# Substitutions in a nanobody against a Spiruromorpha protein

The target is an RBD domain-containing protein from Spiruromorpha.

Target sequence: MDLNRRHEYCNTFHVEYYDEYGRAIGIPEKVQPIPGQKLRDCLEHRLRQRGLTPSTVLFFVENSRTPLPDNCDANFLSGQRIVTRGIFRQNLF

Starting nanobody, numbered sequentially along the chain: EVQLVESGGGLVQPGRSLTLSCAASGFTFRHYIMGWYRQAPGKQRELVAAIDDIRIKIIDSVRGRFTISRDNAKNSIYLQMNSLRPEDTALYYCARIRPLLDGDTVVVYWGQGTQVTVSS

The two are predicted to dock like this:
Amino acid sequence: MDLNRRHEYCNTFHVEYYDEYGRAIGIPEKVQPIPGQKLRDCLEHRLRQRGLTPSTVLFFVENSRTPLPDNCDANFLSGQRIVTRGIFRQNLF
Amino acid sequence: EVQLVESGGGLVQPGRSLTLSCAASGFTFRHYIMGWYRQAPGKQRELVAAIDDIRIKIIDSVRGRFTISRDNAKNSIYLQMNSLRPEDTALYYCARIRPLLDGDTVVVYWGQGTQVTVSS
């Protein structure tokens, strides 16, 4: 196995972006975090480019109903498919 | 380490104004919802106002008298309290808030609080 290819896949995750209505926004991405990077920091620019506010999105492993913790380290997500969901603001905003 | 430090509380007469400040550290400030809560004697802690990057919530009982603002460069939020009433007497807390899928919220970190007392 090519070590460069192996290293690249071992340290990446896939992300899909959805708004608060459940509509997909843009195309899914393969993301390589830097060491120690928190998930929200890792995805901030990608979220903003899609009109999503980082403070009001939640992150899930695909098919999970339990959101990832606020302080999730993105490097723990290697090989996972992550779903971002915007949050309806009817209870807070 | 996350820290939220409130200041600006005090004893004032009804009808006067106060400005509360909260300085935050230990996290990427712009990524989180911040808010002010208060707890009056004998009552449960209640949300007063919340703010994210661009959106503001203020509860009905203080709408028109209180405003919330945010300065990301100073990692700070403020609560401007005008036309204070005795029923505004409470310990006021700065909070970092996390929204939940069901539309509820949870406070992830609390400050220690600053006392506001409105009395003749």
């Amino acid at each position: 196995m090519d070590l460069n290819r192996r290293h690249e896949y071992c340290n990446t995750f896939h992300v899909e972006y959805y708004d608060e209505y459940g509509r997909a926004i843009g195309i899914p991405e393969k993301v390589q975090p830097i060491p120690g990077q928190k998930l929200r920091d890792c995805l901030e620019h990608r979220l903003r480019q899609r009109g999503l506010t980082p403070s009001t999105v939640l992150f899930f492993v695909e098919n999970s109903r339990t959101p990832l913790p606020d302080n999730c380290d993105a490097n723990f997500l290697s090989g996972q498919r992550i779903v971002t969901r915007g949050i309806f603001r009817q209870n807070l905003f | 380490e996350v820290q939220l430090v409130e200041s600006g509380g005090g004893l004032v007469q009804p009808g006067r104004s106060l400005t509360l400040s909260c300085a935050a550290s230990g996290f990427t400030f712009r990524h989180y919802i911040m808010g002010w809560y208060r707890q009056a004697p004998g009552k449960q802690r209640e949300l007063v106002a919340a703010i994210d990057d661009i959106r503001i919530k203020i509860i009905d009982s203080v709408r028109g008298r209180f405003t919330i603002s945010r300065d990301n460069a100073k990692n700070s939020i403020y609560l401007q309290m005008n036309s204070l009433r005795p029923e505004d007497t409470a310990l006021y807390y700065c909070a970092r808030i996390r929204p939940l899928l069901d539309g509820d919220t949870v406070v992830v970190y609390w400050g220690q609080g600053t006392q506001v007392t409105v009395s003749s």

All structures and outcomes here come from computational prediction, and none has been measured.

(1) H31N, in the binder's CDR1, ranks far better than the starting design. The histidine rests against target R40, D41, E44 and P54, with hydrogen bonds to D41 and E44. Asparagine keeps those bonds and adds one to target R48, while its backbone bonds to that of target S55. The smaller amide probably lets the loop settle closer to the target. Elsewhere, binder T28 now leans on target D41, and binder R98 loses its salt bridge to target D70. This design becomes the reference, the best so far, on which further substitutions are made.

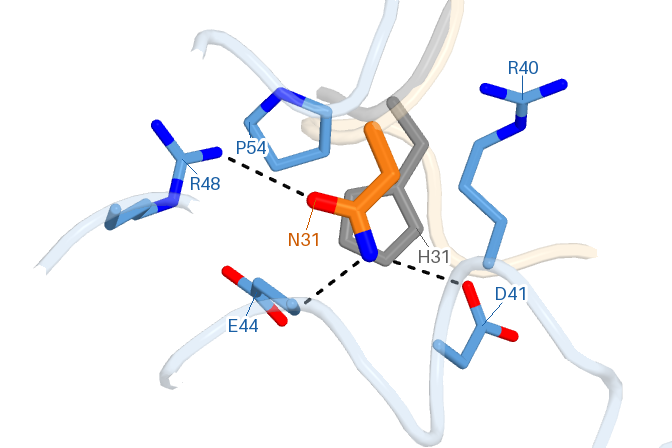
H31N near target R40, D41, E44, R48 and P54, with the old side chain in gray, the new one in orange and target residues in blue. Throughout, dashed lines are the polar contacts of just the one model drawn; the text counts only contacts that most of the models share.

(2) I54Y, in CDR2, leaves predicted binding essentially unchanged. The isoleucine has no lasting contact with the target, and the larger tyrosine only grazes target T53. The position seems to lie at the edge of the interface, where a ring finds little to do. The reference keeps I54.

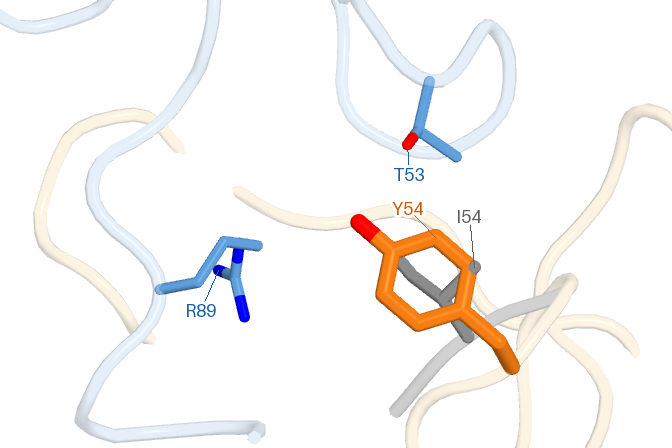
I54Y, shown with target T53 and R89.

(3) With V108E in CDR3, the design is predicted to bind worse. Valine lies against target D70, and glutamate puts a negative charge beside that same acid. Binder R96 also loses its salt bridge to D70. Repulsion is the likely cause, and new contacts elsewhere, including a backbone hydrogen bond between binder G103 and target N91, do not make up for it. V108 stays.

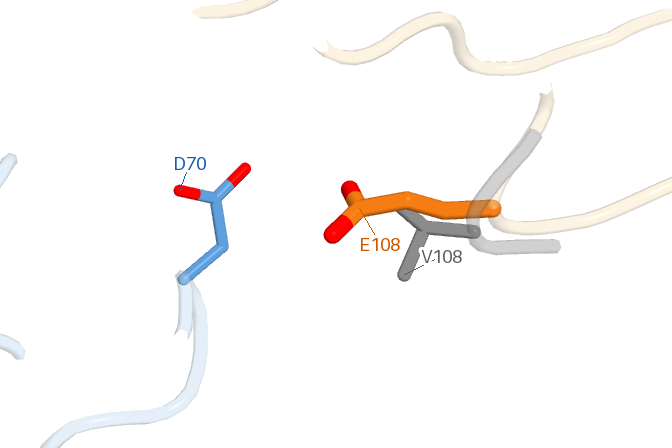
V108E beside target D70.

(4) N31K, in CDR1, ranks far worse than the reference. Asparagine hydrogen-bonds to D41, E44 and R48 on the target helix, whereas the lysine design cannot be placed reliably on the target. A long, positive side chain may fit poorly in a site bordered by target R40 and R48, even with acids nearby. N31 is retained.

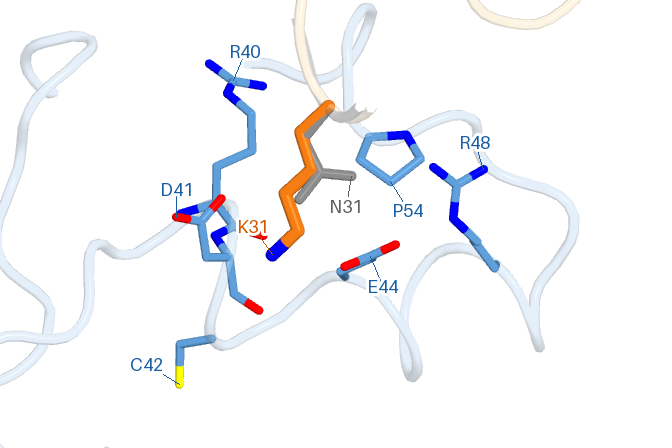
N31K laid onto the earlier design's pose, among target R40, D41, E44, R48 and P54.

(5) D52Y, in CDR2, sharply reduces predicted binding. The aspartate only brushes target T53, S55, T56 and F93, and with tyrosine no trustworthy binding arrangement emerges. Light contact with several neighbors can mean that a residue sits in a confined space, so the ring may simply lack room. The reference keeps D52.

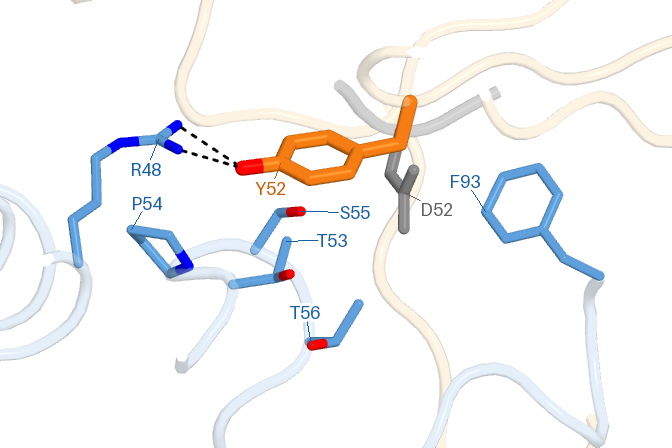
D52Y with target R48, T53, P54, S55, T56 and F93.

(6) The CDR3 substitution R98E is expected to give a much weaker binder. Arginine donates a hydrogen bond to the backbone of target L68 and lies along target D70. The glutamate design has no dependable pose to inspect, but it plausibly suffers both from losing the donor and from bringing an acid toward D70. R98 remains.

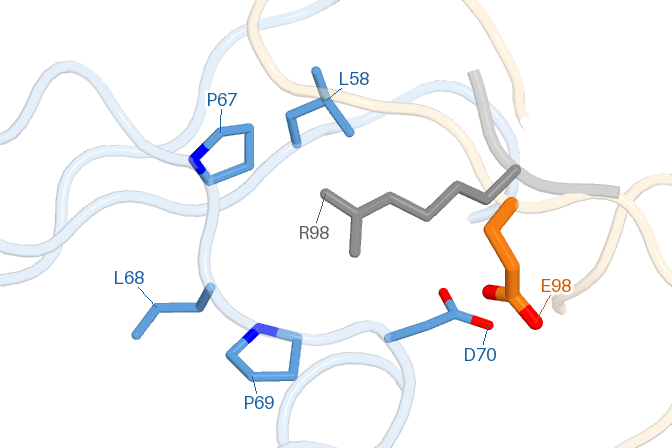
R98E laid onto the earlier design's pose, near target L58, P67, L68, P69 and D70.

(7) L100F, also in CDR3, ranks worse. Leucine makes glancing contact with target L58 and I87, and phenylalanine skims only L58. The ring gains no useful packing on this hydrophobic patch and may be awkward for the loop to accommodate, though such faint contacts settle little. The substitution is dropped.

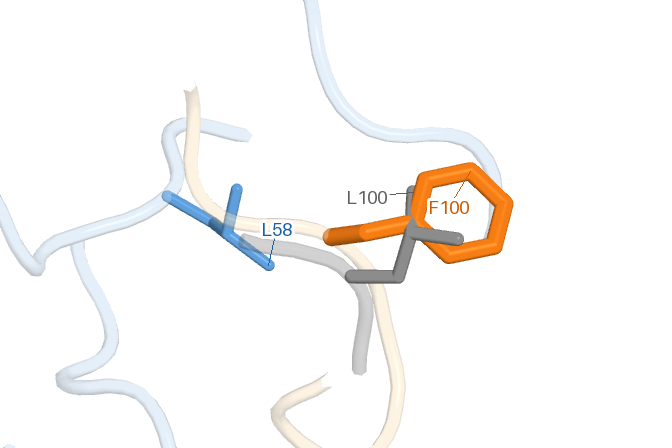
L100F next to target L58.

(8) Predicted binding is reduced by R30K in CDR1. Arginine forms a salt bridge with target E44 and also packs against it, while lysine keeps only the bridge. Lysine does avoid the arginine's close approach to the positive target R48, so the broad guanidinium group's packing appears to be worth more than that relief. R30 stays.

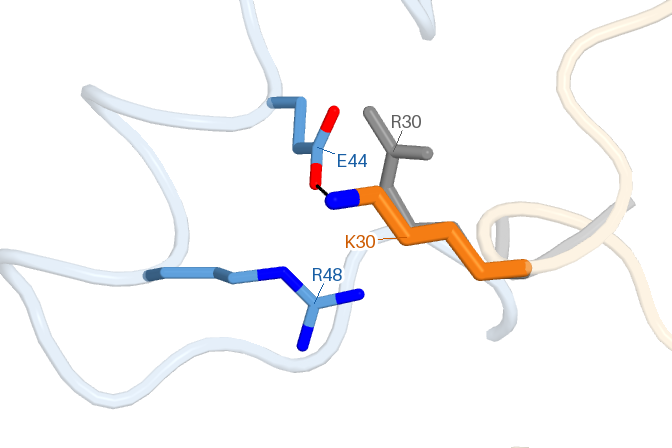
R30K with target E44 and R48.

(9) G103Q, in CDR3, is predicted to bind far worse. Glycine is only just in touch with target N91 and L92, and the glutamine design has no reliable placement. The old contacts alone do not explain so large a loss. The loop may need a backbone shape that favors glycine, or there may be no space for a side chain. G103 is kept.

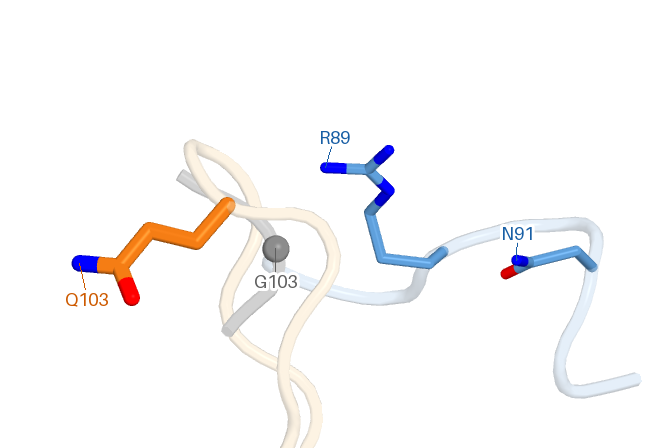
G103Q near target R89 and N91.

(10) R98G, in CDR3, ranks far worse. Glycine removes the side chain that reaches target D70 and the backbone of target L68, and the binder's position becomes uncertain. Because this happens without adding an acid, repulsion is unlikely to be the whole story for R98E. The arginine itself seems to matter, although glycine could also loosen the loop. The reference again keeps R98.

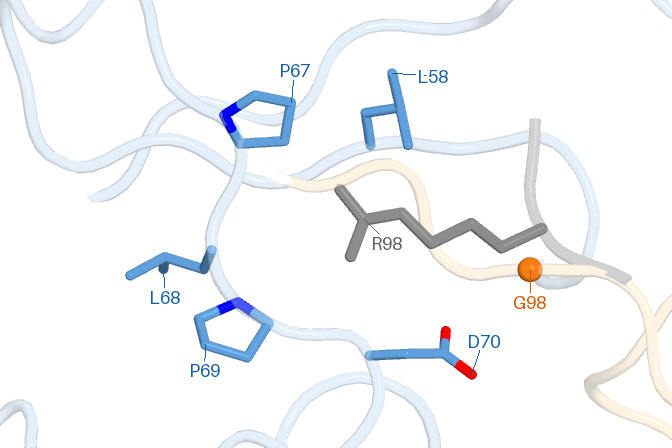
R98G laid onto the earlier design's pose, with target L58, P67, L68, P69 and D70.

(11) D104N, in CDR3, ranks about level with the reference. A faint contact with target N91 gives way to a faint one with target L92, and binder R55 stops resting on target R89. The negative charge at this position appears to matter little. The substitution is not carried forward.

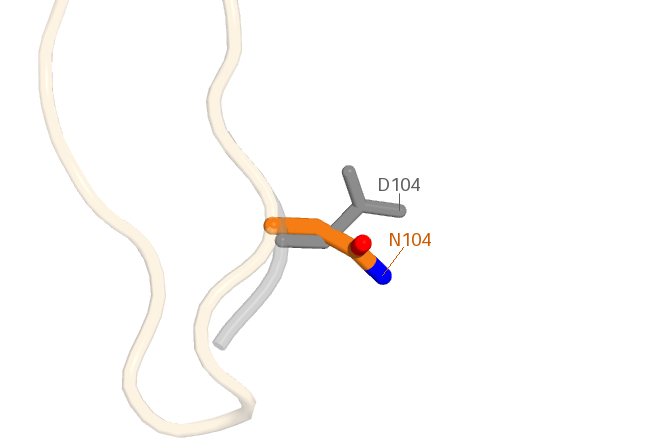
D104N, with no target residue close enough to be drawn.

(12) With L100G in CDR3, predicted binding is improved. Leucine only grazes target L58 and I87, so there is little to lose, and glycine still brushes I87. Over in CDR1, binder Y32 gains a hydrogen bond to target D41. Taken with L100F, this suggests that less bulk or more backbone freedom here helps the binder seat itself. The design, carrying H31N and L100G, becomes the reference.

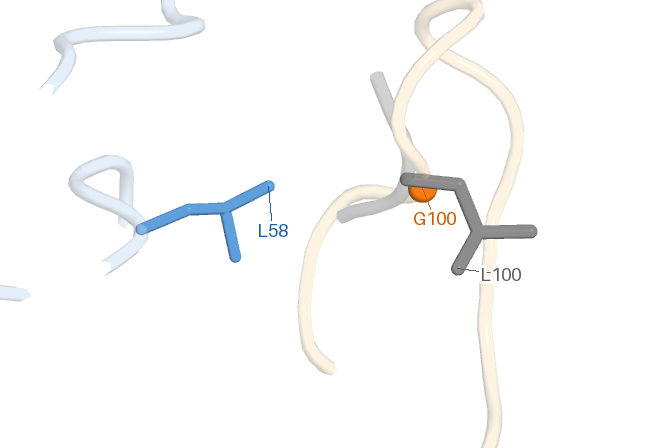
L100G next to target L58.

(13) V108E, now made in the CDR3 that carries G100, ranks far worse. Glutamate again replaces a neutral contact with target D70 by a meeting of like charges. Binder R98 no longer lies against D70, and binder Y32 loses its hydrogen bond to target D41. A penalty in both backgrounds strengthens the case against an acid here, and V108 stays.

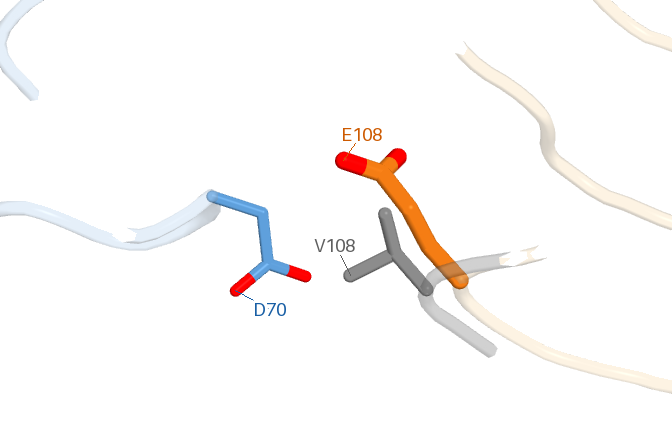
V108E in the G100 background, beside target D70.

(14) R96K, in CDR3, is expected to make a weaker binder. Arginine forms a salt bridge with target D70, but lysine makes no sustained contact with the target. Binder Y32 also loses its bond to target D41, while binder K57 picks up contact with target N91. Positive charge alone seems insufficient, perhaps because the bridge needs arginine's reach and forked tip. R96 is retained.

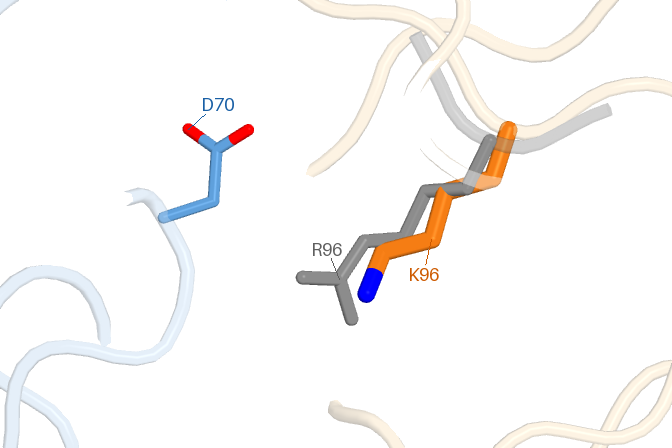
R96K with target D70.

(15) D53E, in CDR2, makes no clear difference to predicted binding. Either acid forms a salt bridge with target R48, whose flexible side chain can presumably adjust to the extra length. Binder R30 loses its packing against target E44, with no evident net cost here, which makes the packing explanation for R30K less certain. The reference keeps D53.

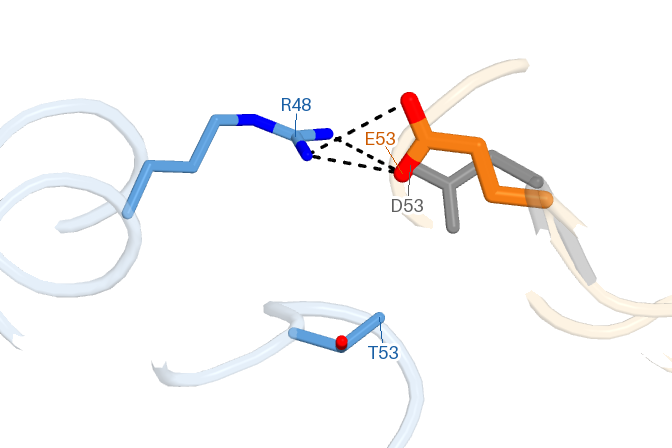
D53E near target R48 and T53.

(16) The design with T105L in CDR3 is predicted to bind better. Threonine sits against target L92, whereas leucine meets target F88, an aromatic ring well suited to a nonpolar partner. CDR2 gains contacts too: binder A50 reaches target F93, binder D52 settles against target T56, and binder R55 hydrogen-bonds to the backbone of target R89. Together these probably outweigh the lost bond between binder Y32 and target D41. T105L joins the reference.

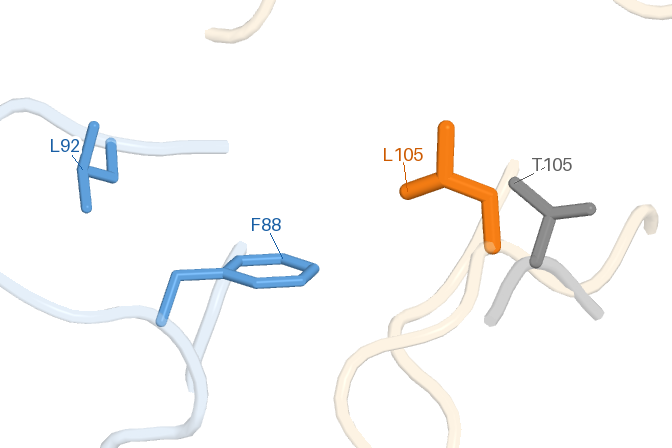
T105L with target F88 and L92.

(17) D52E, in CDR2, ranks worse. Aspartate fits against target T56 and F93, and glutamate retains only F93. The charge is the same, so length is the likely problem, in keeping with the larger predicted loss from tyrosine. D52 stays.

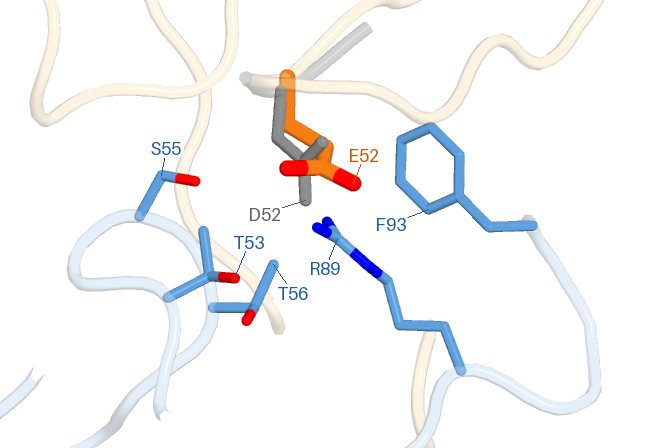
D52E among target T53, S55, T56, R89 and F93.

The best design overall carries H31N, L100G and T105L. It ranks far better than the start, and its interface is predicted with confidence.

Final sequence: EVQLVESGGGLVQPGRSLTLSCAASGFTFRNYIMGWYRQAPGKQRELVAAIDDIRIKIIDSVRGRFTISRDNAKNSIYLQMNSLRPEDTALYYCARIRPGLDGDLVVVYWGQGTQVTVSS

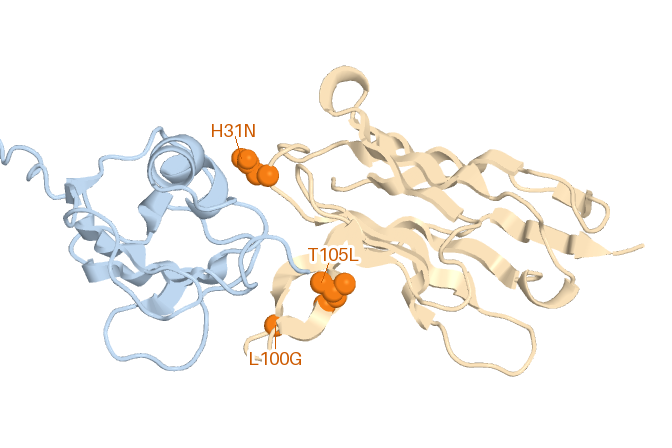
The whole final complex, with the target in pale blue, the binder in pale orange and the side chains that differ from the start as orange spheres.

The predictions favor a binder that meets the target's charged helix with well-fitted polar groups. Asparagine at binder position 31 is central, bonding to target D41, E44 and R48. Arginine is preferred to lysine at binder position 30, opposite target E44, and either acid serves at position 53, opposite target R48. Around target D70, the predictions favor arginines at binder positions 96 and 98, with a neutral valine at 108.

The target's nonpolar surface is covered by CDR3 and its neighbors. Leucine at binder position 105 is favored over threonine and lies against target F88. Binder P99 and L101 cover the patch around target L58, and binder I33 meets target F93, though these positions were not varied. Small residues are favored nearby in the binder: aspartate at 52 and glycine at 100 and 103.

The predictions argue against acids at binder positions 98 and 108, glycine at 98, lysine at 30, 31 or 96, and added bulk at 52, 100 or 103. Even a substitution that preserves charge can reduce predicted binding when it changes a side chain's length or shape.